# Editing a minibinder against a DUF4364 family protein

The target is a DUF4364 family protein from Proteocatella.

Target sequence: MYGKTDEELTKSKLYILFLLDKVDEPFSNLNITQTFMETDIIEYFPLQQYMFELEKSDFISKKIVERNEFYEITERGKSVLDYFDNRMLGQDRKKIESYLDENLAKFNRYKEIKAEYRKNNETGNSEVTLQLINKGKPFITLNLEVPTAETAKSICASWDEYASDIYGEITSVLTKKRSHEE

Starting binder: RRRRSRRSRRRRKRRFIRQIRRLMRELVKFIKAIENGEDPEYAAIMLERFLKFLIKMIPEYRKEQ

Backbone model:
């Protein structure tokens, strides 16, 4: 409800579109917020309102991945950004670019998550395939065979929500030093 | 070489404090907007998001120590 009647394309909204176009992948609300707080270009509460308005106007799209909101510029948003490009101040564009260059590697970046299962007619069990994918390339793939479709569904749901945490746990277990001194 | 470590730590502390002060000023402005008729349910949603952001900032600062 906040701001629904006074929506306009503003310079601040152009900076949000510019940021998302520059990142060129889904970017979380927390990362977007941190960027504008550090560059001091947009205040916190107006930023959240502008994000809502941009989404409602289909200039950006939202998806939930692992309990976090991620945003991506749409083709409509890119067209608007290109048309009004010269309305942005050069120094503000540079601040955004410099911040991204310095900090993008530190952020928890977007990863695509896949979780699927199917029945294995040879064994009667369900086969589960779980993936974390970075820029189209899987960096972990897990193949599991489980007795029931119910278990397979539970595993897929858990992966959809906690894949990155599970990956960290797996890595931790695999790098754990082991000895048999009893 | 300890001089560089102290300077880096001091810069991170100042940056963190500046961020917190800025966010508190914005919170006060937002509260005044609620007094002027902003929807209370919307205000609660926005305050929850604000708190989530603050909580996220604290671990980042501690990691750099």

All structures and effects described here come from computational prediction, not measurement, and real binding may differ.

## The middle of helix 1

The first candidate changed the binder's Leu27 to Phe and Phe30 to Met, which probably left it binding less tightly, going by the prediction. Both original side chains lay against the target's Phe45, and the edited binder could not be placed reliably. That patch may be sensitive to shape as well as hydrophobicity, though neither edit was tested alone.

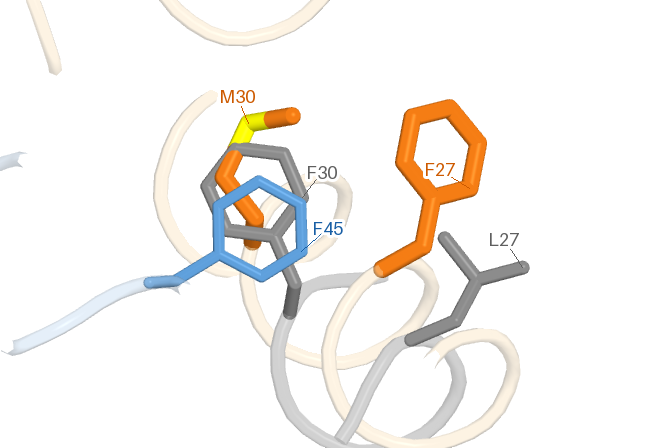
Leu27 to Phe and Phe30 to Met beside the target's Phe45, with old side chains gray, new ones orange and target residues blue. These views use one predicted model apiece and draw its polar contacts as dashes; the discussion ignores those that don't recur across predictions.

Changing Leu23 to Val and Lys29 to Arg was predicted to hurt binding. Leu23 had rested on the target's Tyr44, and Lys29 had formed a salt bridge with its Glu43. Again no trustworthy pose emerged. Arginine keeps the charge, so the shorter valine was my suspect, but the starting design remained the baseline either way.

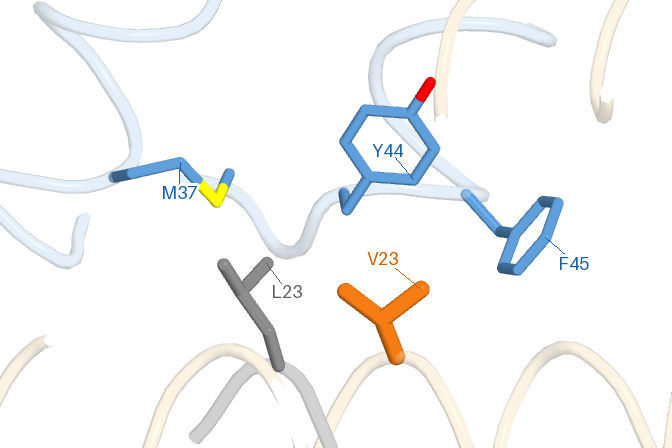
Leu23 to Val, with the target's Met37, Tyr44 and Phe45.

## The end of helix 2 and the polar contacts of helix 1

The computed outcome of Pro59 to Glu was a large gain in binding. Neither residue made steady contact with the target, and the added contact, between the binder's Arg22 and the target's Met37, hardly explains the gain. Proline lacks the backbone NH that a helix needs, so removing it plausibly steadied helix 2. This candidate became the baseline.

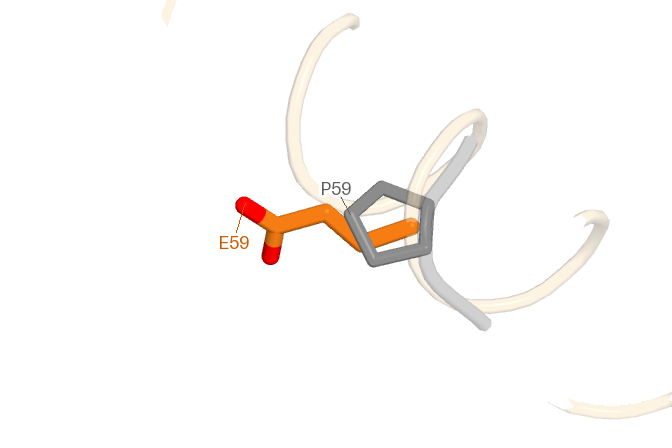
Pro59 to Glu, with no target residue near enough to draw.

Built into that baseline, Arg22 to Lys and Glu26 to Asn tightened predicted binding. Lys22 kept arginine's contacts with the target: a hydrogen bond to the Met37 backbone, packing against that residue and a salt bridge to Asp40. Glu26 had sat close to the target's Glu43, another acid. Neutral Asn26 still nestled against Glu43, Tyr44 and Phe45, keeping the backbone hydrogen bond to Tyr44 but not to Phe45. The binder's Lys63 also gained a salt bridge to the target's Asp165. Relief of charge repulsion is a reasonable guess, although the edits were not separated. Both were carried forward.

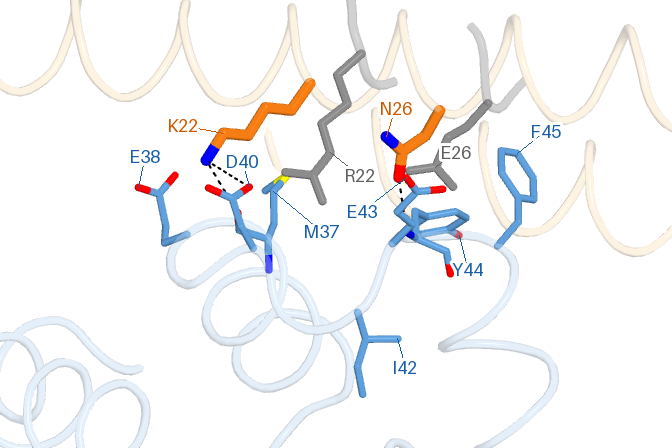
Glu26 to Asn and Arg22 to Lys, with target residues including Met37, Asp40, Glu43, Tyr44 and Phe45.

## Along helix 2

Glu60 to Tyr left the binder with a weaker predicted hold on the target. The glutamate had leaned on the target's Leu30, whereas the ring only grazed Leu30 and Asn108. The binder's Tyr42 also lost its packing against the target's Gln49. The extra bulk apparently found nowhere useful to sit.

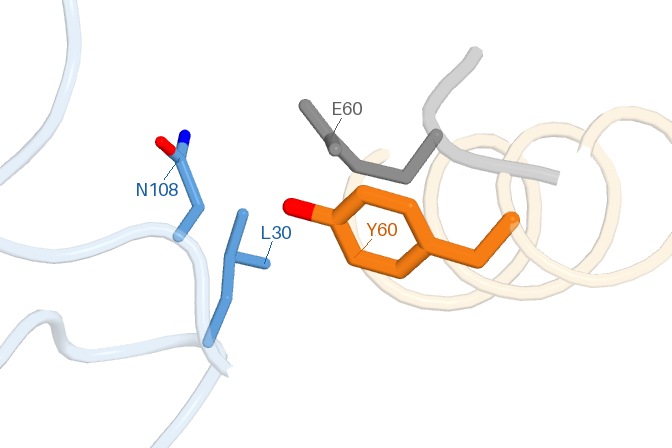
Glu60 to Tyr, with the target's Leu30 and Asn108.

The Lys56 to Ala edit hurt binding in the model. Lysine had lain along the target's Asn68 and hydrogen-bonded to it, while alanine merely brushed the target's Leu30. The binder's Glu60 lost its own Leu30 contact too. A methyl group offers neither the reach nor the polar tip, which probably accounts for the loss.

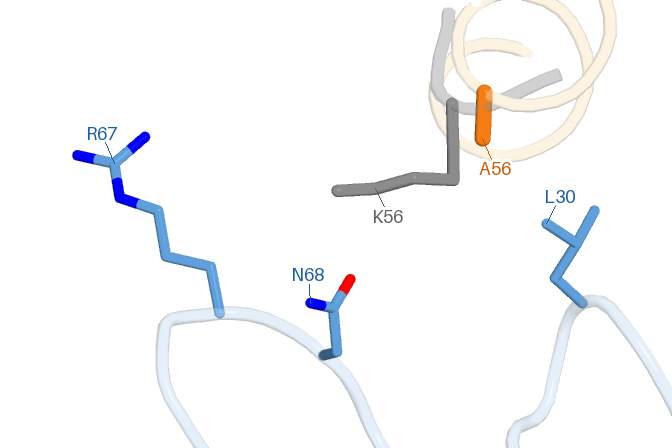
Lys56 to Ala, with the target's Leu30, Arg67 and Asn68.

Pairing Met46 to Arg with Glu60 to Tyr gave a predicted loss of binding. Met46 had touched the target's Phe45 and Gln48, and arginine kept only Phe45. This time Tyr60 settled against the target's Leu30 and Asn108 and hydrogen-bonded to its Lys106 backbone, but the binder's Arg49 lost a hydrogen bond to Gln48. Since Tyr60 had already fared worse alone, arginine's share was unclear.

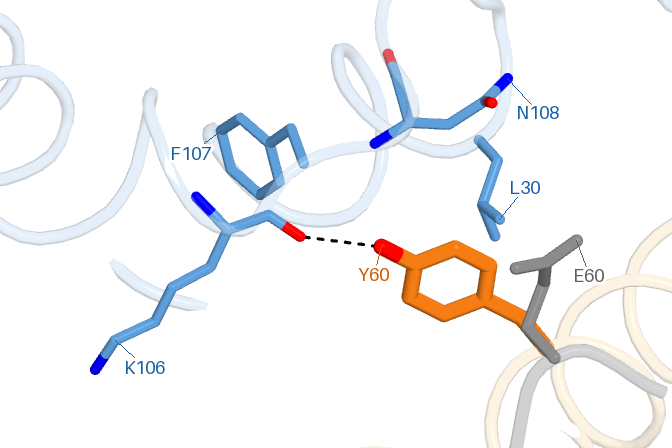
Glu60 to Tyr in the paired candidate, with the target's Leu30, Lys106, Phe107 and Asn108.

Introduced together, Leu27 to Ala and Phe53 to Trp loosened modelled binding. Ala27 still reached the target's Phe45. Phe53 had covered the target's Leu30, Thr33 and Tyr44, and tryptophan traded Leu30 for Gln34 and Met37. The whole binder shifted, and its Arg18 lost a salt bridge to the target's Glu38 while Arg15 gained one. Shrinking one hydrophobic side chain while enlarging another may have upset how the helices sat.

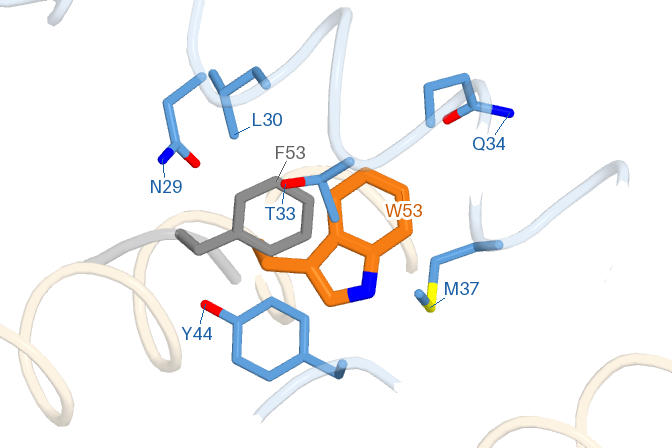
Phe53 to Trp, with the target's Asn29, Leu30, Thr33, Gln34, Met37 and Tyr44.

Phe53 to Met probably left the binder holding on about as tightly, as modelled. Methionine preserved the contacts with the target's Leu30, Thr33 and Tyr44 and added Asn29. This suggests the site needs hydrophobic coverage more than an aromatic ring. With no clear gain, the baseline kept Phe53.

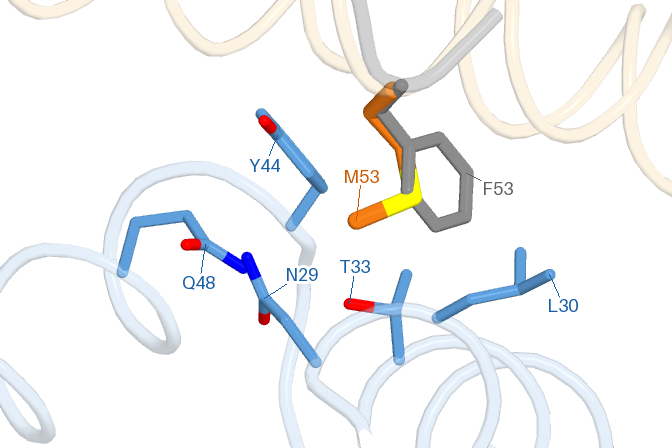
Phe53 to Met, with the target's Asn29, Leu30, Thr33, Tyr44 and Gln48.

The Lys56 to Pro edit was predicted to hurt binding badly. The hydrogen bond to the target's Asn68 vanished, and proline found no lasting partner. Alanine had also given up Asn68 at a smaller cost, so the extra damage likely came from distorting helix 2.

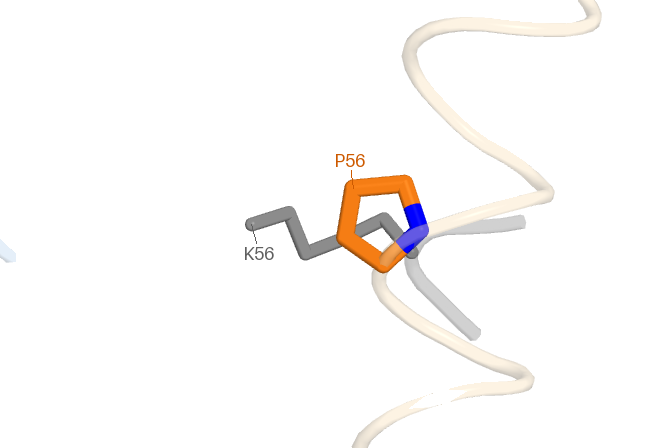
Lys56 to Pro, with the old binder laid onto the new pose and no target residue near enough to draw.

## Around the target's Tyr44 and Phe45

For Phe30 to Leu with Phe50 to Ser, the expected outcome was a large loss of binding. The binder's Phe30 had met the target's Phe45 from helix 1, while Phe50 met both Tyr44 and Phe45 from helix 2. Without those rings, no dependable pose was found. Small, polar serine seems especially ill-suited to covering aromatic side chains, though its effect was not isolated.

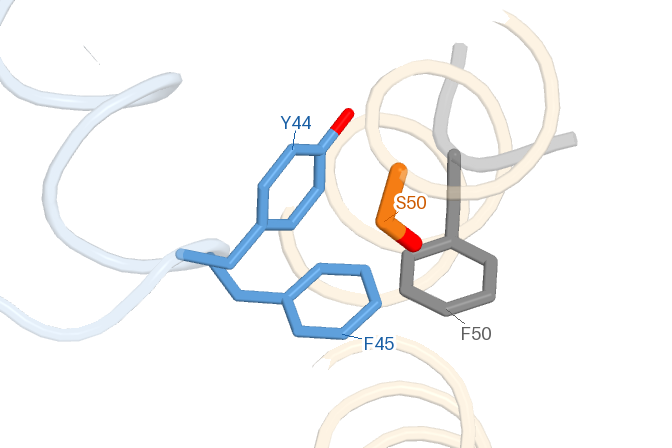
Phe50 to Ser, with the variant laid onto the earlier pose beside the target's Tyr44 and Phe45.

Added to the baseline, Met46 to Trp and Met57 to Asn greatly loosened predicted binding. Tryptophan kept the target's Phe45 and Gln48 and reached Gln49 and Phe52, but the binder's Tyr42 lost its hydrogen bond and packing with Gln49. Asn57 exchanged methionine's hydrophobic contact with the target's Leu30 for a hydrogen bond to Gln34. Either crowding near Tyr42 or uncovering Leu30 could have outweighed the new contacts.

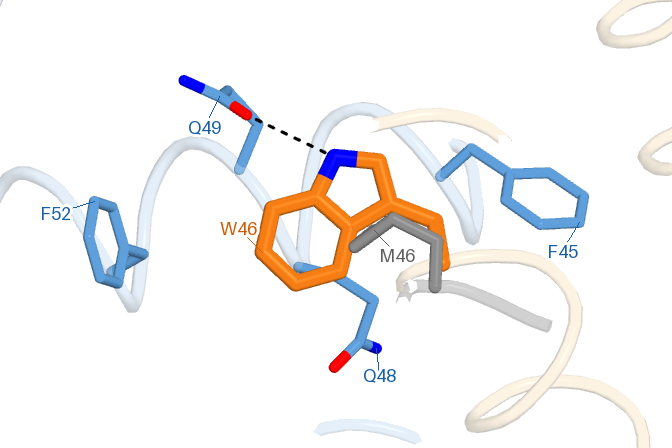
Met46 to Trp, with the target's Phe45, Gln48, Gln49 and Phe52.

## The binder's face toward Met37

Leu23 to Lys with Lys56 to Glu left the binder far less tightly bound in the prediction. Leu23 had sat against the target's Met37 and Tyr44, and Lys56 against its Asn68. The candidate had no reliable placement. Putting a charge into a hydrophobic contact and reversing the charge at position 56 could each have contributed.

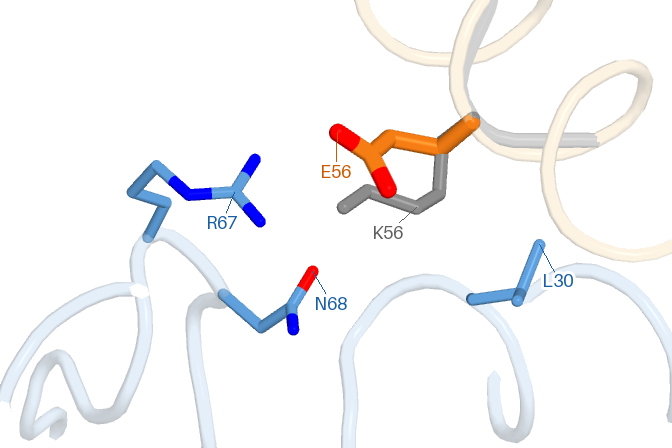
Lys56 to Glu, with the variant laid onto the earlier pose beside the target's Leu30, Arg67 and Asn68.

Changing Lys22 to Glu and Leu27 to Pro severely hurt computed binding. The binder moved, and neither new residue kept steady contact, giving up the target's Met37 and Asp40 at position 22 and Phe45 at position 27. An acid would be expected to repel Asp40, and proline could kink helix 1, so both were plausible causes.

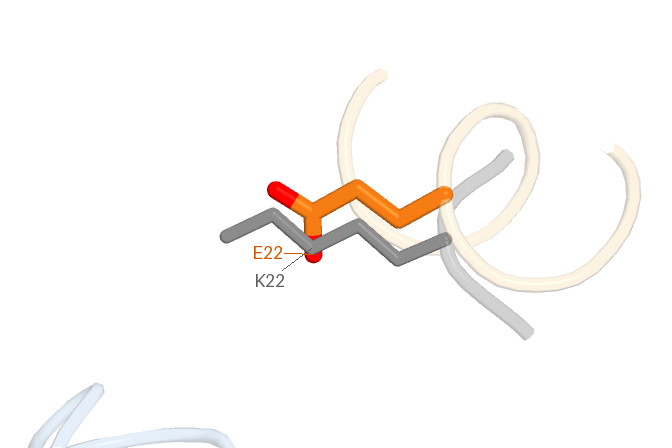
Lys22 to Glu, with the old binder laid onto the new pose and no target residue near enough to draw.

The predicted outcome of Leu23 to Lys with Lys63 to Ala was a steep loss of binding. These edits replaced the leucine against the target's Met37 and Tyr44 and removed the salt bridge to its Asp165, and no credible pose resulted. Both candidates with Lys23 had behaved this way, casting suspicion on that residue without isolating it.

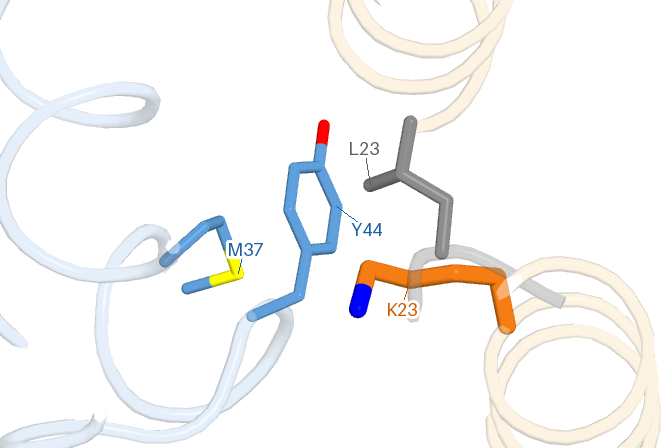
Leu23 to Lys, with the target's Met37 and Tyr44.

On its own, Leu23 to Ala sharply loosened modelled binding. Alanine held no steady contact where leucine had spanned the target's Met37 and Tyr44. Nearby, the binder's Gln19 lost Met37 and its Arg18 lost the bridge to Glu38. Leucine's bulk therefore appears to anchor this stretch of helix 1.

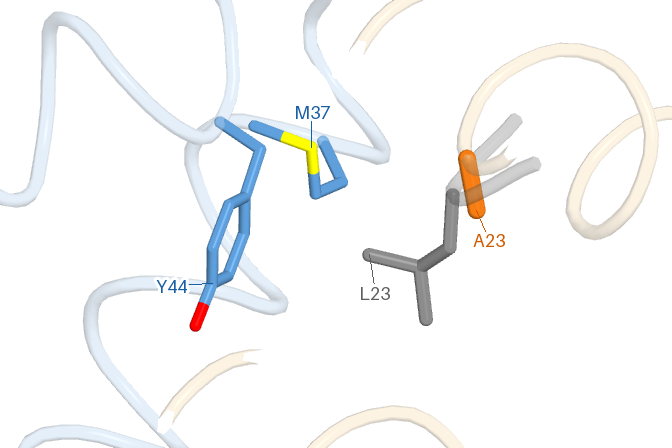
Leu23 to Ala, with the target's Met37 and Tyr44.

Leu23 to Glu left predicted binding much weaker. The leucine's contacts with the target's Met37 and Tyr44 gave way to a complex too uncertain to interpret. Glutamate has length, but burying its charge is costly. Taken with the valine, lysine and alanine candidates, this suggests the position needs both reach and hydrophobicity.

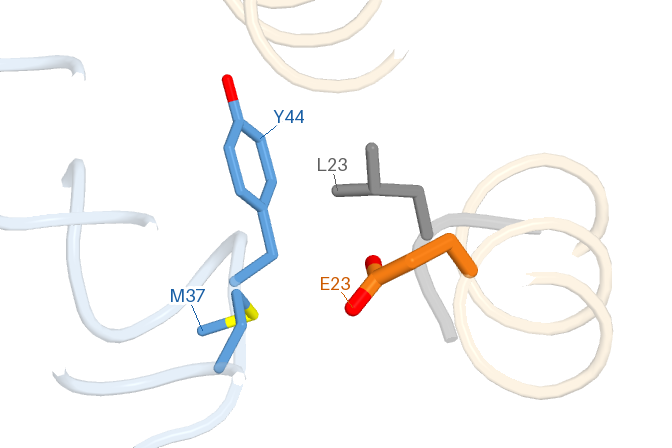
Leu23 to Glu, with the target's Met37 and Tyr44.

## What the target wants

The best design was the fourth candidate, carrying Pro59 to Glu, Arg22 to Lys and Glu26 to Asn. It was predicted to bind far better than the start, with a confidently modelled interface.

Final binder: RRRRSRRSRRRRKRRFIRQIRKLMRNLVKFIKAIENGEDPEYAAIMLERFLKFLIKMIEEYRKEQ

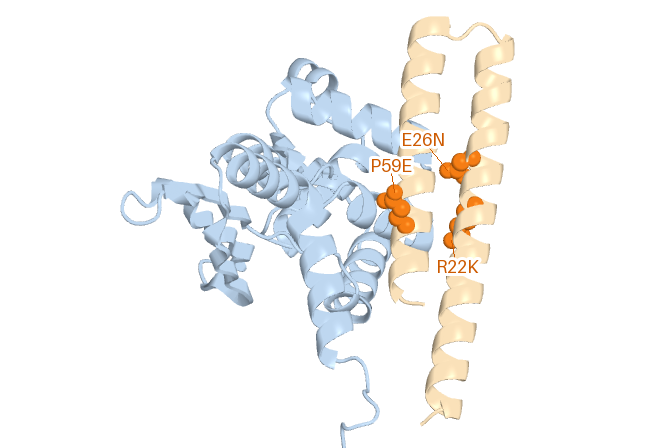
The final complex, with the target pale blue, the binder pale orange and side chains differing from the start as orange spheres.

The predictions favor a hydrophobic face over the target's Met37, Tyr44 and Phe45. The binder's Leu23 has the clearest support, with paired edits also pointing to Leu27, Phe30, Met46 and Phe50. Position 53 takes phenylalanine or methionine and, with Met57, covers the target's Leu30.

Around that face, the favored design has positive binder residues at 18, 22, 29, 49 and 63, meeting the target's Glu38, Asp40, Glu43, Glu69 and Asp165 respectively, though none of those bridges was tested alone. It also has neutral Asn26 beside the target's Glu43, and Lys56 reaching its Asn68.

The predictions argue against proline in either helix, small or charged residues at 23, alanine at 56 and tyrosine at 60. More tentatively, they disfavor acids facing the target's Asp40 and Glu43, and tryptophan at binder positions 46 and 53.